The target is ATP synthase subunit delta from Francisella tularensis subsp. tularensis; the sequence shown may be one domain of it.

Target sequence: MTNISVIAKPYAKAAFEFANEHNLLQQWSKLLQTFSELIKDKSVAAIVSSPTISQIEVVDALKKQLDENFFNFLALIAENKKMLIMPEIADQFESIKNIHNNVRVADVTLAYATDKNILDSLKTSLEKKFGCTIDMHINIDPAIIGGAVVKVGDTVIDSSVSGHLEKLKSILLS

Starting binder, a minibinder of 79 residues: DEEQIRLAAEIWWQLRLLYPEREFRERERREAKKSGDKGSKKAKAKSEERFRRYQARVQRDLAKPMPDFLKRFRARLAQ

Backbone model:
């Protein structure tokens, strides 16, 4: 655990909570990445660390290029003289975002309502297969004669009887 | 992503102008103090013309390293 990492954590958490609440995660991810790379530039870092230029002056010069909320966030960082740790703040923002978003949706179509134990077992199997948390969305479709159809992204697992009949028809008519 | 690159270029530009403009204004302030002719309309016009020429020079000089910054920025976005 580094001192920079500890100092950056509250800023990254605050930024994530604001961006998540307002559905701005992608926008703020891009902004934080942009400032992370700017701070890594030697010329920019020299300006930010200059004893003759306050960090507040740096942020004020950018007022026209930034929306009010991100400007205020940077102004807070500048008031605390933490502009130079922006790369660590950005890295931790992405880590929090990735943990929060490591949830994939599984669209599960069943013929009839199914026992919760079976559904829990299916969820566990899907989580093992895909290496992430699965949020199952259950649909009931009596047109499926037994079995299940599971869709995760581009992957489709079809064990329904209706799926088998379609395969047989395709073979016989070809 | 083109808008992100444009924003990064504009921010880089604004930050790189900040320090030279402050130094120029400090130098002009010192020179005006030595001459004693600070407040005349003619002196203000000459000072503004010198600032415009300095600003144009800085902008030309900054145009040279900007492509290297943008190249590094694009490379990091691809990772």
């Amino acid at each position: 655990m580094t001192n920079i990492s500890v100092i950056a954590k509250p800023y990254a958490k605050a930024a994530f909570e604001f961006a998540n609440e307002h559905n701005l995660l992608q926008q703020w991810s891009k902004l934080l990445q942009t400032f992370s790379e700017l701070i890594k530039d030697k010329s920019v870092a020299a300006i930010v660390s200059s004893p003759t230029i306050s960090q507040i002056e740096v942020v004020d010069a950018l007022k026209k290029q930034l929306d009010e909320n991100f400007f205020n966030f940077l102004a807070l960082i500048a008031e605390n003289k933490k502009m130079l740790i922006m790369p660590e703040i950005a890295d931790q923002f992405e880590s929090i975002k990735n943990i929060h978003n490591n949830v994939r949706v599984a669209d599960v179509t069943l013929a009839y309502a199914t026992d919760k134990n079976i559904l829990d077992s299916l969820k566990t199997s899907l989580e093992k297969k895909f290496g992430c948390t699965i949020d199952m969305h259950i649909n009931i479709d009596p047109a499926i004669i037994g079995g299940a159809v599971v869709k995760v992204g581009d992957t489709v697992i079809d064990s329904s009887v209706s799926g088998h009949l379609e395969k047989l028809k395709s073979i016989l008519l070809s | 992503d083109e808008e992100q690159i444009r924003l990064a270029a504009e921010i880089w530009w604004q930050l790189r102008l900040l320090y030279p403009e402050r130094e120029f204004r400090e130098r002009e302030r010192r020179e005006a103090k030595k001459s004693g002719d600070k407040g005349s309309k003619k002196a203000k016009a000459k000072s503004e013309e010198r600032f415009r020429r300095y600003q144009a020079r800085v902008q030309r000089d900054l145009a040279k390293p900007m492509p290297d910054f943008l190249k590094r920025f694009r490379a990091r976005l691809a990772q």

Every structure and every binding outcome described here is computed, not measured in a laboratory.

The first variant is R22Y/R76T, with one substitution on each of the binder's two helices. It is expected to be a weaker binder than the starting design, which remains the running best. In that design, the binder's R22 hydrogen-bonds to the backbone of the target's T52 and forms a salt bridge with E57. R76 lies against E37 and pairs with its charge, though it also sits near the like-charged K40. The variant gives no reliable pose, so its new contacts are unknown. A likely reason for the loss is that neither tyrosine nor threonine carries the positive charge that both acidic partners had.

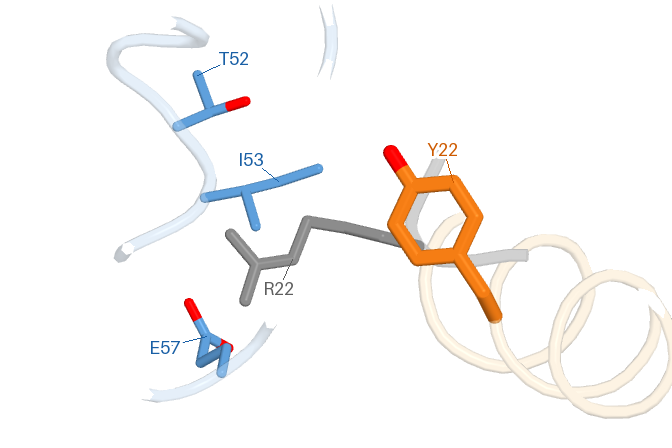
R22Y laid onto the earlier design's pose, with the old side chain in gray, the new one in orange and the target's T52, I53 and E57 in blue. Only one of the repeated predictions is pictured each time, with dashes for its possible hydrogen bonds; the discussion ignores those that don't recur across predictions.

Next comes Q14E/R76Y, again one substitution per helix. This variant, too, is expected to be a weaker binder, and the starting design stays in place. Q14, on helix 1, only brushes the target's A61, L62 and Q65, while R76 has the mixed surroundings already described: E37 attracts it and K40 repels it. No dependable pose emerges for the variant. Glutamate puts a charge beside largely uncharged neighbors, and tyrosine gives up the pairing with E37; either could contribute, and the two are not separated.

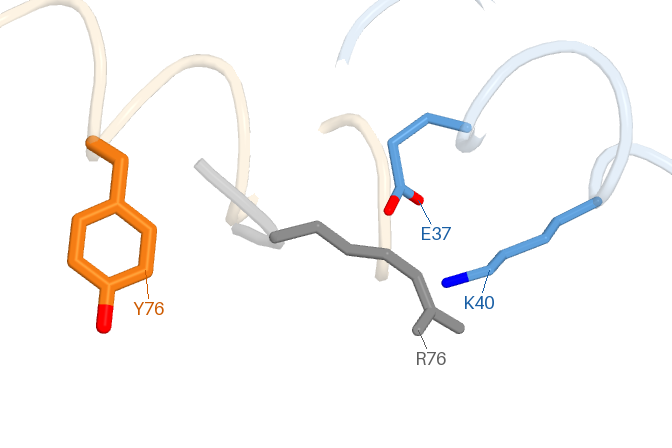
R76Y laid onto the earlier design's pose, with the target's E37 and K40.

R76A/L77I changes two neighboring residues near the end of helix 2. It is expected to be a stronger binder than the starting design, so both substitutions are carried forward. A76 still rests against the target's E37, but the salt bridge is gone, and so is the positive charge near K40. I77 keeps the contact that L77 had with Q33. Perhaps the arginine's attraction to E37 was largely offset by its repulsion from K40, making a small neutral side chain an acceptable replacement. That would also fit the two weaker variants at position 76, since each carried a second substitution.

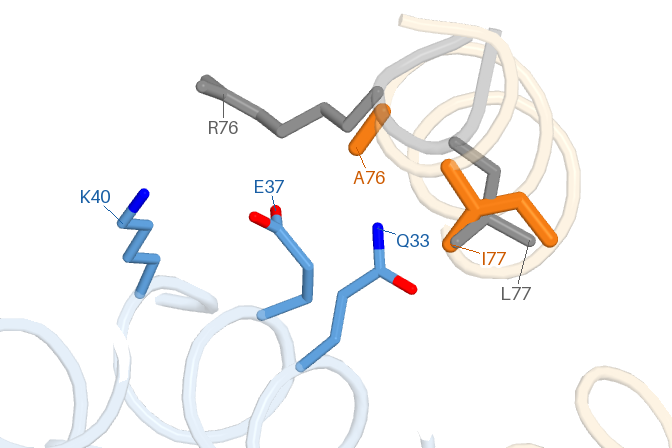
R76A and L77I, with the target's Q33, E37 and K40.

R29L/G39V moves away from the interface, to the far part of helix 1 and the loop between the helices. The variant is expected to be a much weaker binder, and the running best is unchanged. Neither R29 nor G39 has a lasting contact with the target, and the variant's pose is not trustworthy, so contacts don't explain the drop. One possibility is that valine, bulkier than glycine, disturbs the loop, but R29L may matter as much.

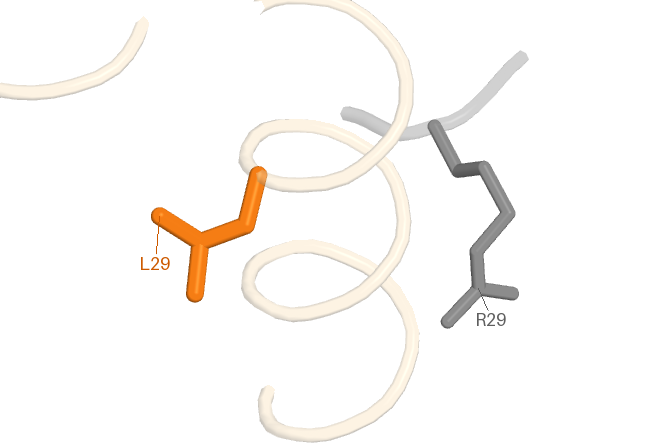
R29L laid onto the earlier design's pose, where no target residue is close enough to be drawn.

Q14V/Y19E places both substitutions on helix 1. It is expected to be a far weaker binder, so neither is kept. In the running best, Y19 lies against the target's I47, S50 and I53, while Q14 only grazes A61, L62 and Q65. The variant has no pose worth trusting. The likelier problem is Y19E, which would set a negative charge beside two greasy isoleucines where an aromatic ring had been, although Q14V is not tested apart from it.

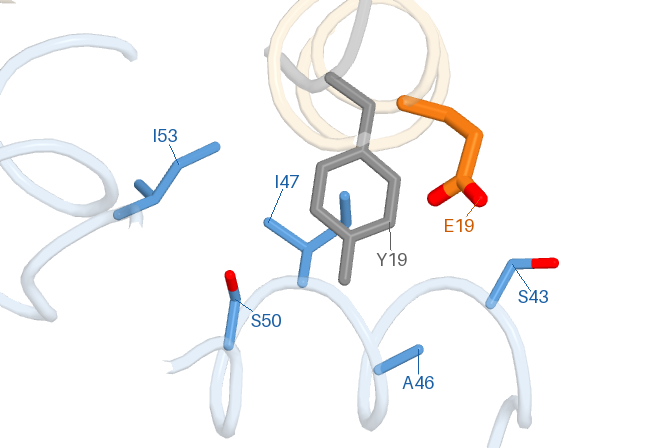
Y19E, with the target's S43, A46, I47, S50 and I53.

L7F/E10D alters two residues one helical turn apart on helix 1. The variant is expected to be a weaker binder than the running best, which stands. L7 rests against the target's Q65, and E10 lightly touches the same residue. With no reliable pose to inspect, the new arrangement is unknown. Phenylalanine is bulkier than leucine and may crowd this spot, while aspartate keeps glutamate's charge on a shorter side chain; the pair cannot be untangled.

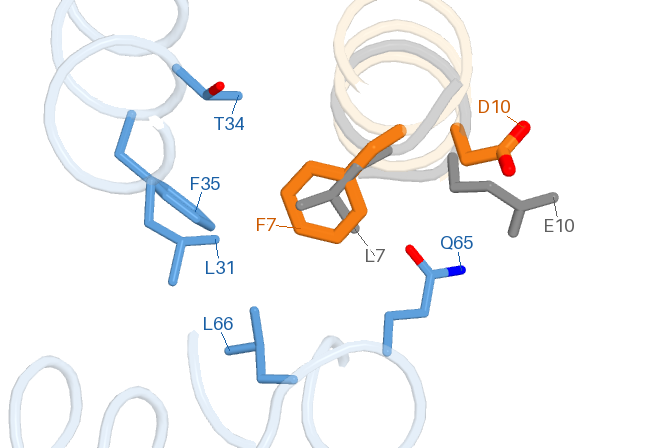
L7F and E10D, with the target's L31, T34, F35, Q65 and L66.

M66R is a single substitution near the start of helix 2. It is expected to be a much weaker binder, and M66 is retained. This residue makes no lasting contact with the target, and the variant's pose is uncertain, so the interface offers no explanation. Methionine is greasy and arginine charged; if M66 helps hold the binder's own helices together, a charge there would fit badly, but that is only an inference.

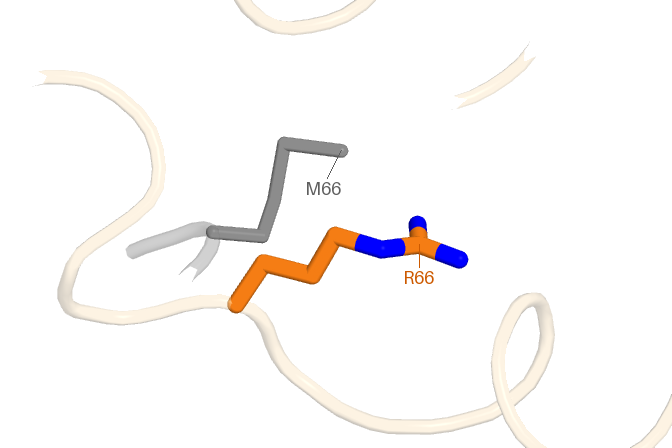
M66R laid onto the earlier design's pose, where no target residue is close enough to be drawn.

P20A/K33E makes two changes along helix 1. This variant is expected to be a stronger binder than the running best and replaces it, so A20 and E33 join A76 and I77. Neither position touches the target before or after. Elsewhere, the binder's E10 now rests against Q65 and R22 against T52, while R16 loses its hydrogen bond and its packing with S43. Proline generally suits the middle of a helix poorly, so alanine may steady helix 1, but K33E could share the credit.

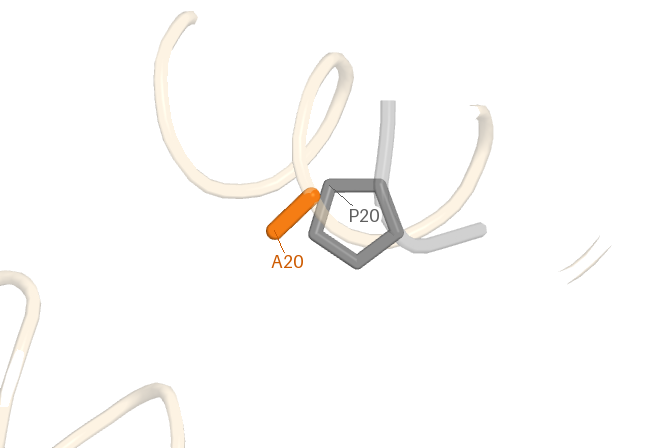
P20A, where no target residue is close enough to be drawn.

A8I/L18N returns to the target-facing side of helix 1. It is expected to be a far weaker binder, and the running best holds. L18 sits against the target's I53 and V58, and A8 just reaches T34 and L38. The variant's pose cannot be relied on. Asparagine is polar where leucine met greasy neighbors, a plausible source of the loss, though the bulkier isoleucine at position 8 may add to it.

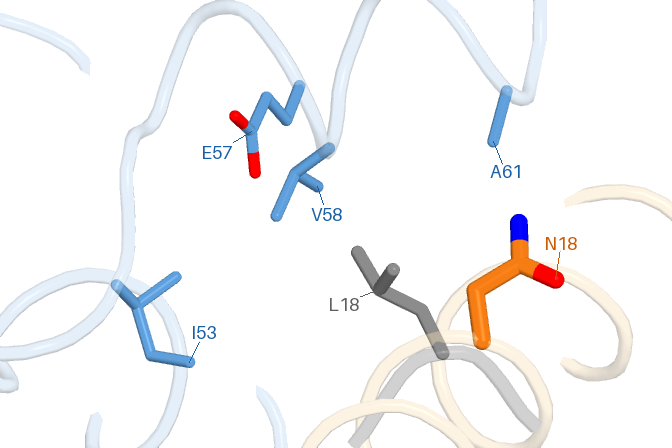
L18N, with the target's I53, E57, V58 and A61.

L15Y/R72M pairs a change in the middle of helix 1 with one on helix 2. The variant is expected to be a much weaker binder and is set aside. L15 nestles against the target's V44, V58 and L62, and R72 forms a salt bridge with D41. No confident new pose replaces these contacts. Tyrosine is larger and more polar than leucine, and methionine cannot pair with D41's charge, so either substitution, or both, may be to blame.

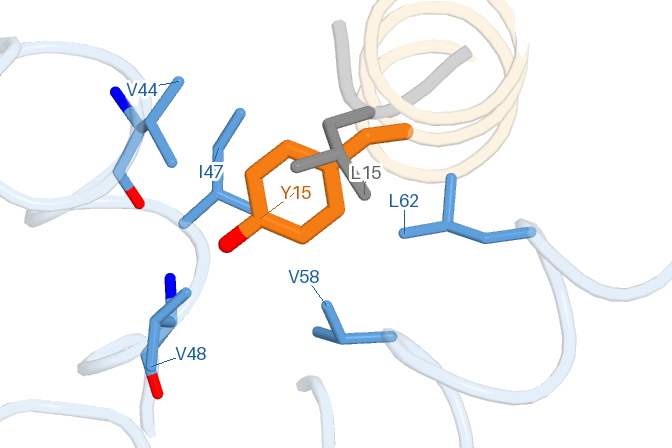
L15Y laid onto the earlier design's pose, with the target's V44, I47, V48, V58 and L62.

D1S changes the binder's first residue, in the loop before helix 1. It is expected to bind about as well as the running best, which is kept. D1 forms a salt bridge with the target's K30, whereas S1, having no charge, only brushes it. Meanwhile R16 gains a hydrogen bond and packing with S43, and L15 loses V44. The salt bridge at this chain end seems to contribute little, or its loss is balanced elsewhere.

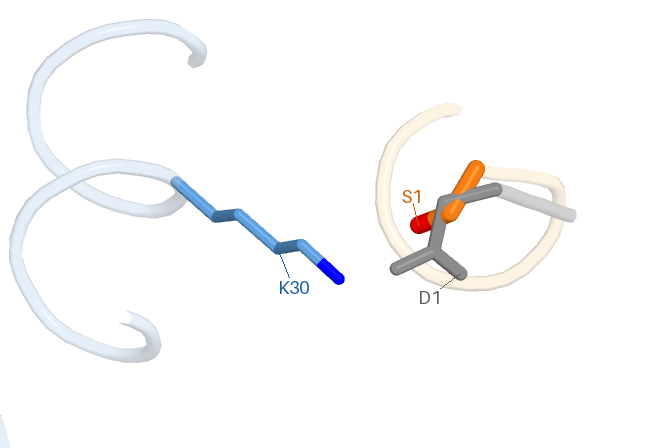
D1S, with the target's K30.

F69V trims a large aromatic side chain on helix 2. The variant is expected to be a stronger binder and becomes the running best, with V69 carried forward. This is surprising from the contacts: F69 lay against the target's L38 and D41, while V69 has no lasting contact. R16 picks up S43 and F73 picks up L38, but W12 loses L38, R22 loses T52 and F73 loses T34. This exchange does not clearly explain the gain.

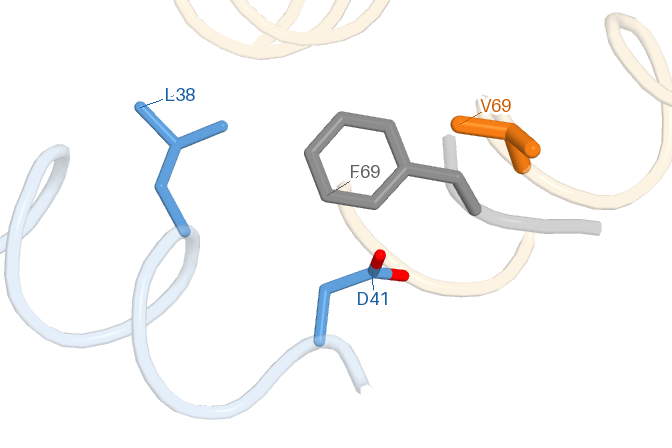
F69V, with the target's L38 and D41.

P65E/V69F restores phenylalanine at position 69 and also changes the start of helix 2. It is expected to be a stronger binder than the running best, so E65 and F69 are both carried forward. F69 again covers L38 and D41. R22 regains T52, F73 regains T34 and I77 lies against Q33, while Q4 loses its packing with K30, W12 its hydrogen bond to D41 and L15 its contact with V44. Position 65 touches nothing on the target. Since removing the ring was also favored, its return cannot be given the credit; P65E may account for some or all of the gain.

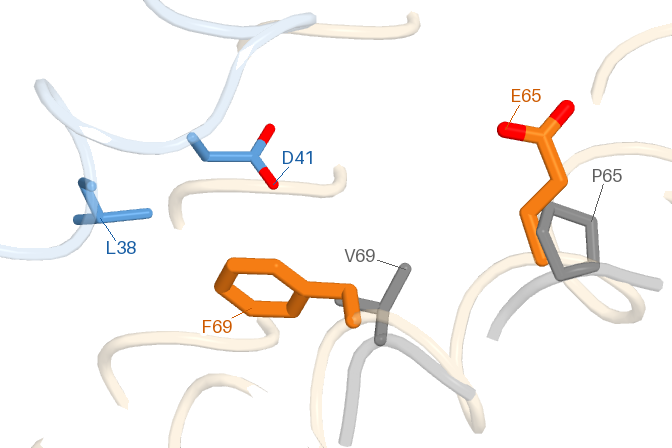
V69F and P65E, with the target's L38 and D41.

E26I/S47I adds a greasy side chain to each helix. It is expected to match the running best, neither stronger nor weaker to any clear degree, and is not adopted. E26 has no lasting contact, while I26 rests against the target's T52; position 47 stays clear of the target throughout. The new contact brings no visible benefit, perhaps because T52 is partly polar and offers isoleucine little.

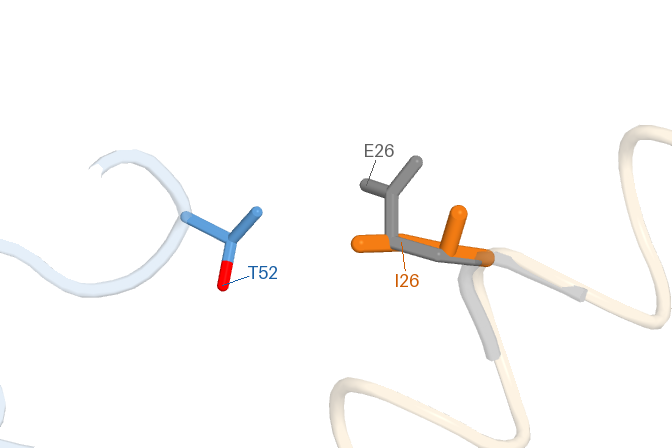
E26I, with the target's T52.

E10Q/L18V makes two modest changes on helix 1. Its expected binding is level with that of the running best, which stays. Q10 grazes the target's Q65 just as E10 did. L18 lies against I53, whereas V18 shifts to A61. W12 gains L38 and a hydrogen bond to D41, Q14 gains a hydrogen bond to the backbone of A61, and R22 loses I53. Valine is smaller than leucine but still greasy, which may be why position 18 tolerates it.

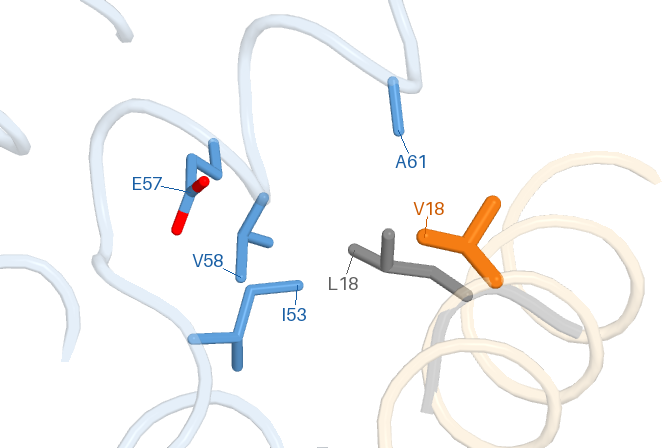
L18V, with the target's I53, E57, V58 and A61.

E23M replaces a charged residue on helix 1 with a long, greasy one. The variant is expected to be about as strong a binder as the running best, and E23 is retained. E23 has no lasting contact; M23 reaches the target's T52. W12 also gains a hydrogen bond to D41, and R16 one to S43. These additions look helpful, yet the prediction does not improve, and the contacts don't say why.

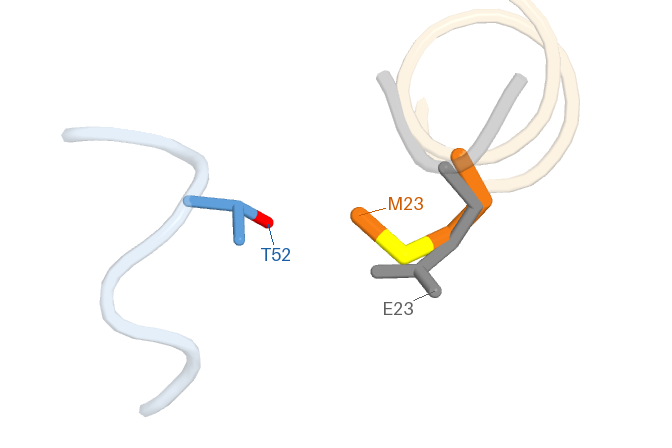
E23M, with the target's T52.

E26I now appears alone, without S47I. Here too the expected binding is about equal to that of the running best, so E26 remains. As before, the isoleucine settles against the target's T52, where glutamate had no lasting contact. With the substitution isolated, the lesson is clearer: this extra contact by itself has no noticeable predicted effect.

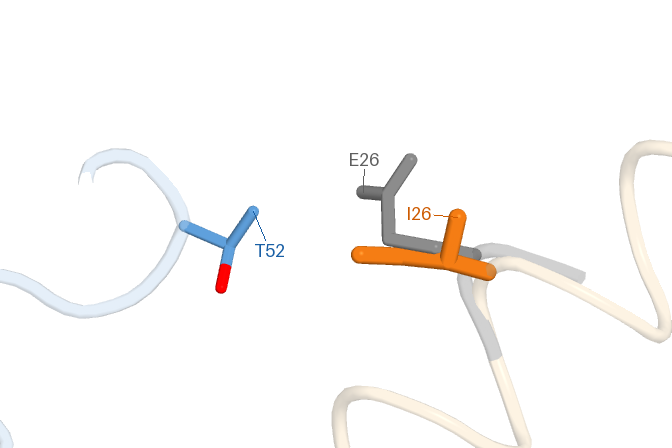
E26I as a single substitution, with the target's T52.

R16M/A43S combines a change at the interface on helix 1 with one on helix 2 away from it. It is expected to perform on a par with the running best, and neither substitution is kept. R16 rests against the target's S43; M16 covers S43, V44 and I47. L15 gains V44 but loses V58, and position 43 meets no target residue either way. Methionine's greasy contacts may simply make up for what the arginine provided.

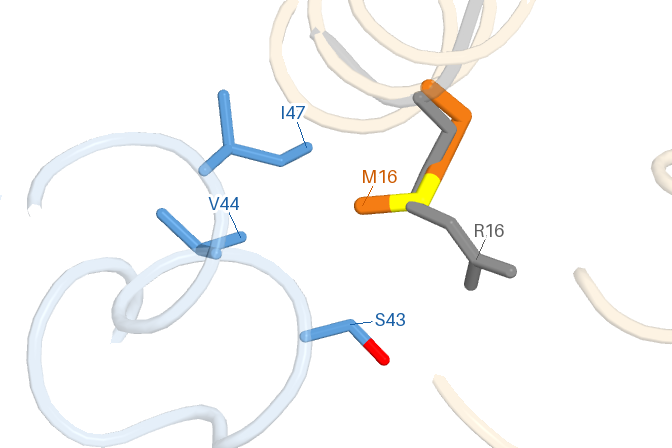
R16M, with the target's S43, V44 and I47.

The best design overall is therefore the P65E/V69F variant. Relative to the start it carries P20A, K33E, P65E, R76A and L77I, with F69 back in its original form, and it is expected to be a far stronger binder than the starting design.

Best design: DEEQIRLAAEIWWQLRLLYAEREFRERERREAEKSGDKGSKKAKAKSEERFRRYQARVQRDLAKEMPDFLKRFRAAIAQ

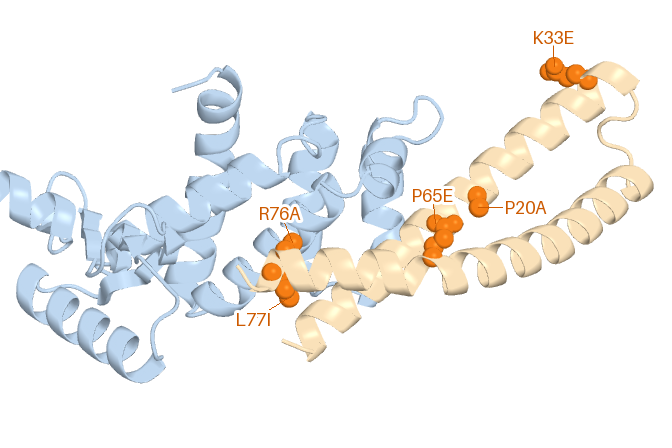
The whole final complex, with the target in pale blue, the binder in pale orange and the side chains that differ from the start as orange spheres.

What this target wants, as far as the predictions show, is a greasy strip on helix 1 framed by well-placed polar and charged groups. The binder's I11, L15, L18 and Y19 line that strip, facing the target's F35, L38, I47, I53, V58 and L62. The predictions favor leucine at 15 and leucine or valine at 18, and argue against a polar asparagine at 18 or a negative charge at 19, though each of those losses came with a second substitution. Around the strip, R22 answers E57 and the backbone of T52, R72 answers D41, and Q4 hydrogen-bonds with K30, Q33 and T34. Keeping positive charge at 22 and 72 is the safer choice, again from paired changes; Q4 and I11 were never varied.

On helix 2, F73 lies against T34 and E37, while A76 and I77 sit beside E37 and Q33. A small, neutral residue at 76 is favored alongside I77. Position 69 is less settled, because valine and phenylalanine each appeared in a favored variant. Contact with T52 from positions 23 or 26 adds nothing noticeable, and the salt bridge from D1 appears dispensable.

Finally, residues away from the target matter too. The predictions favor P20A with K33E, and P65E with F69, but warn clearly against a charge at M66 and against changing R29 and G39 together. A sound approach is to protect the greasy strip and its charged partners, then look to the binder's own framework for further gains.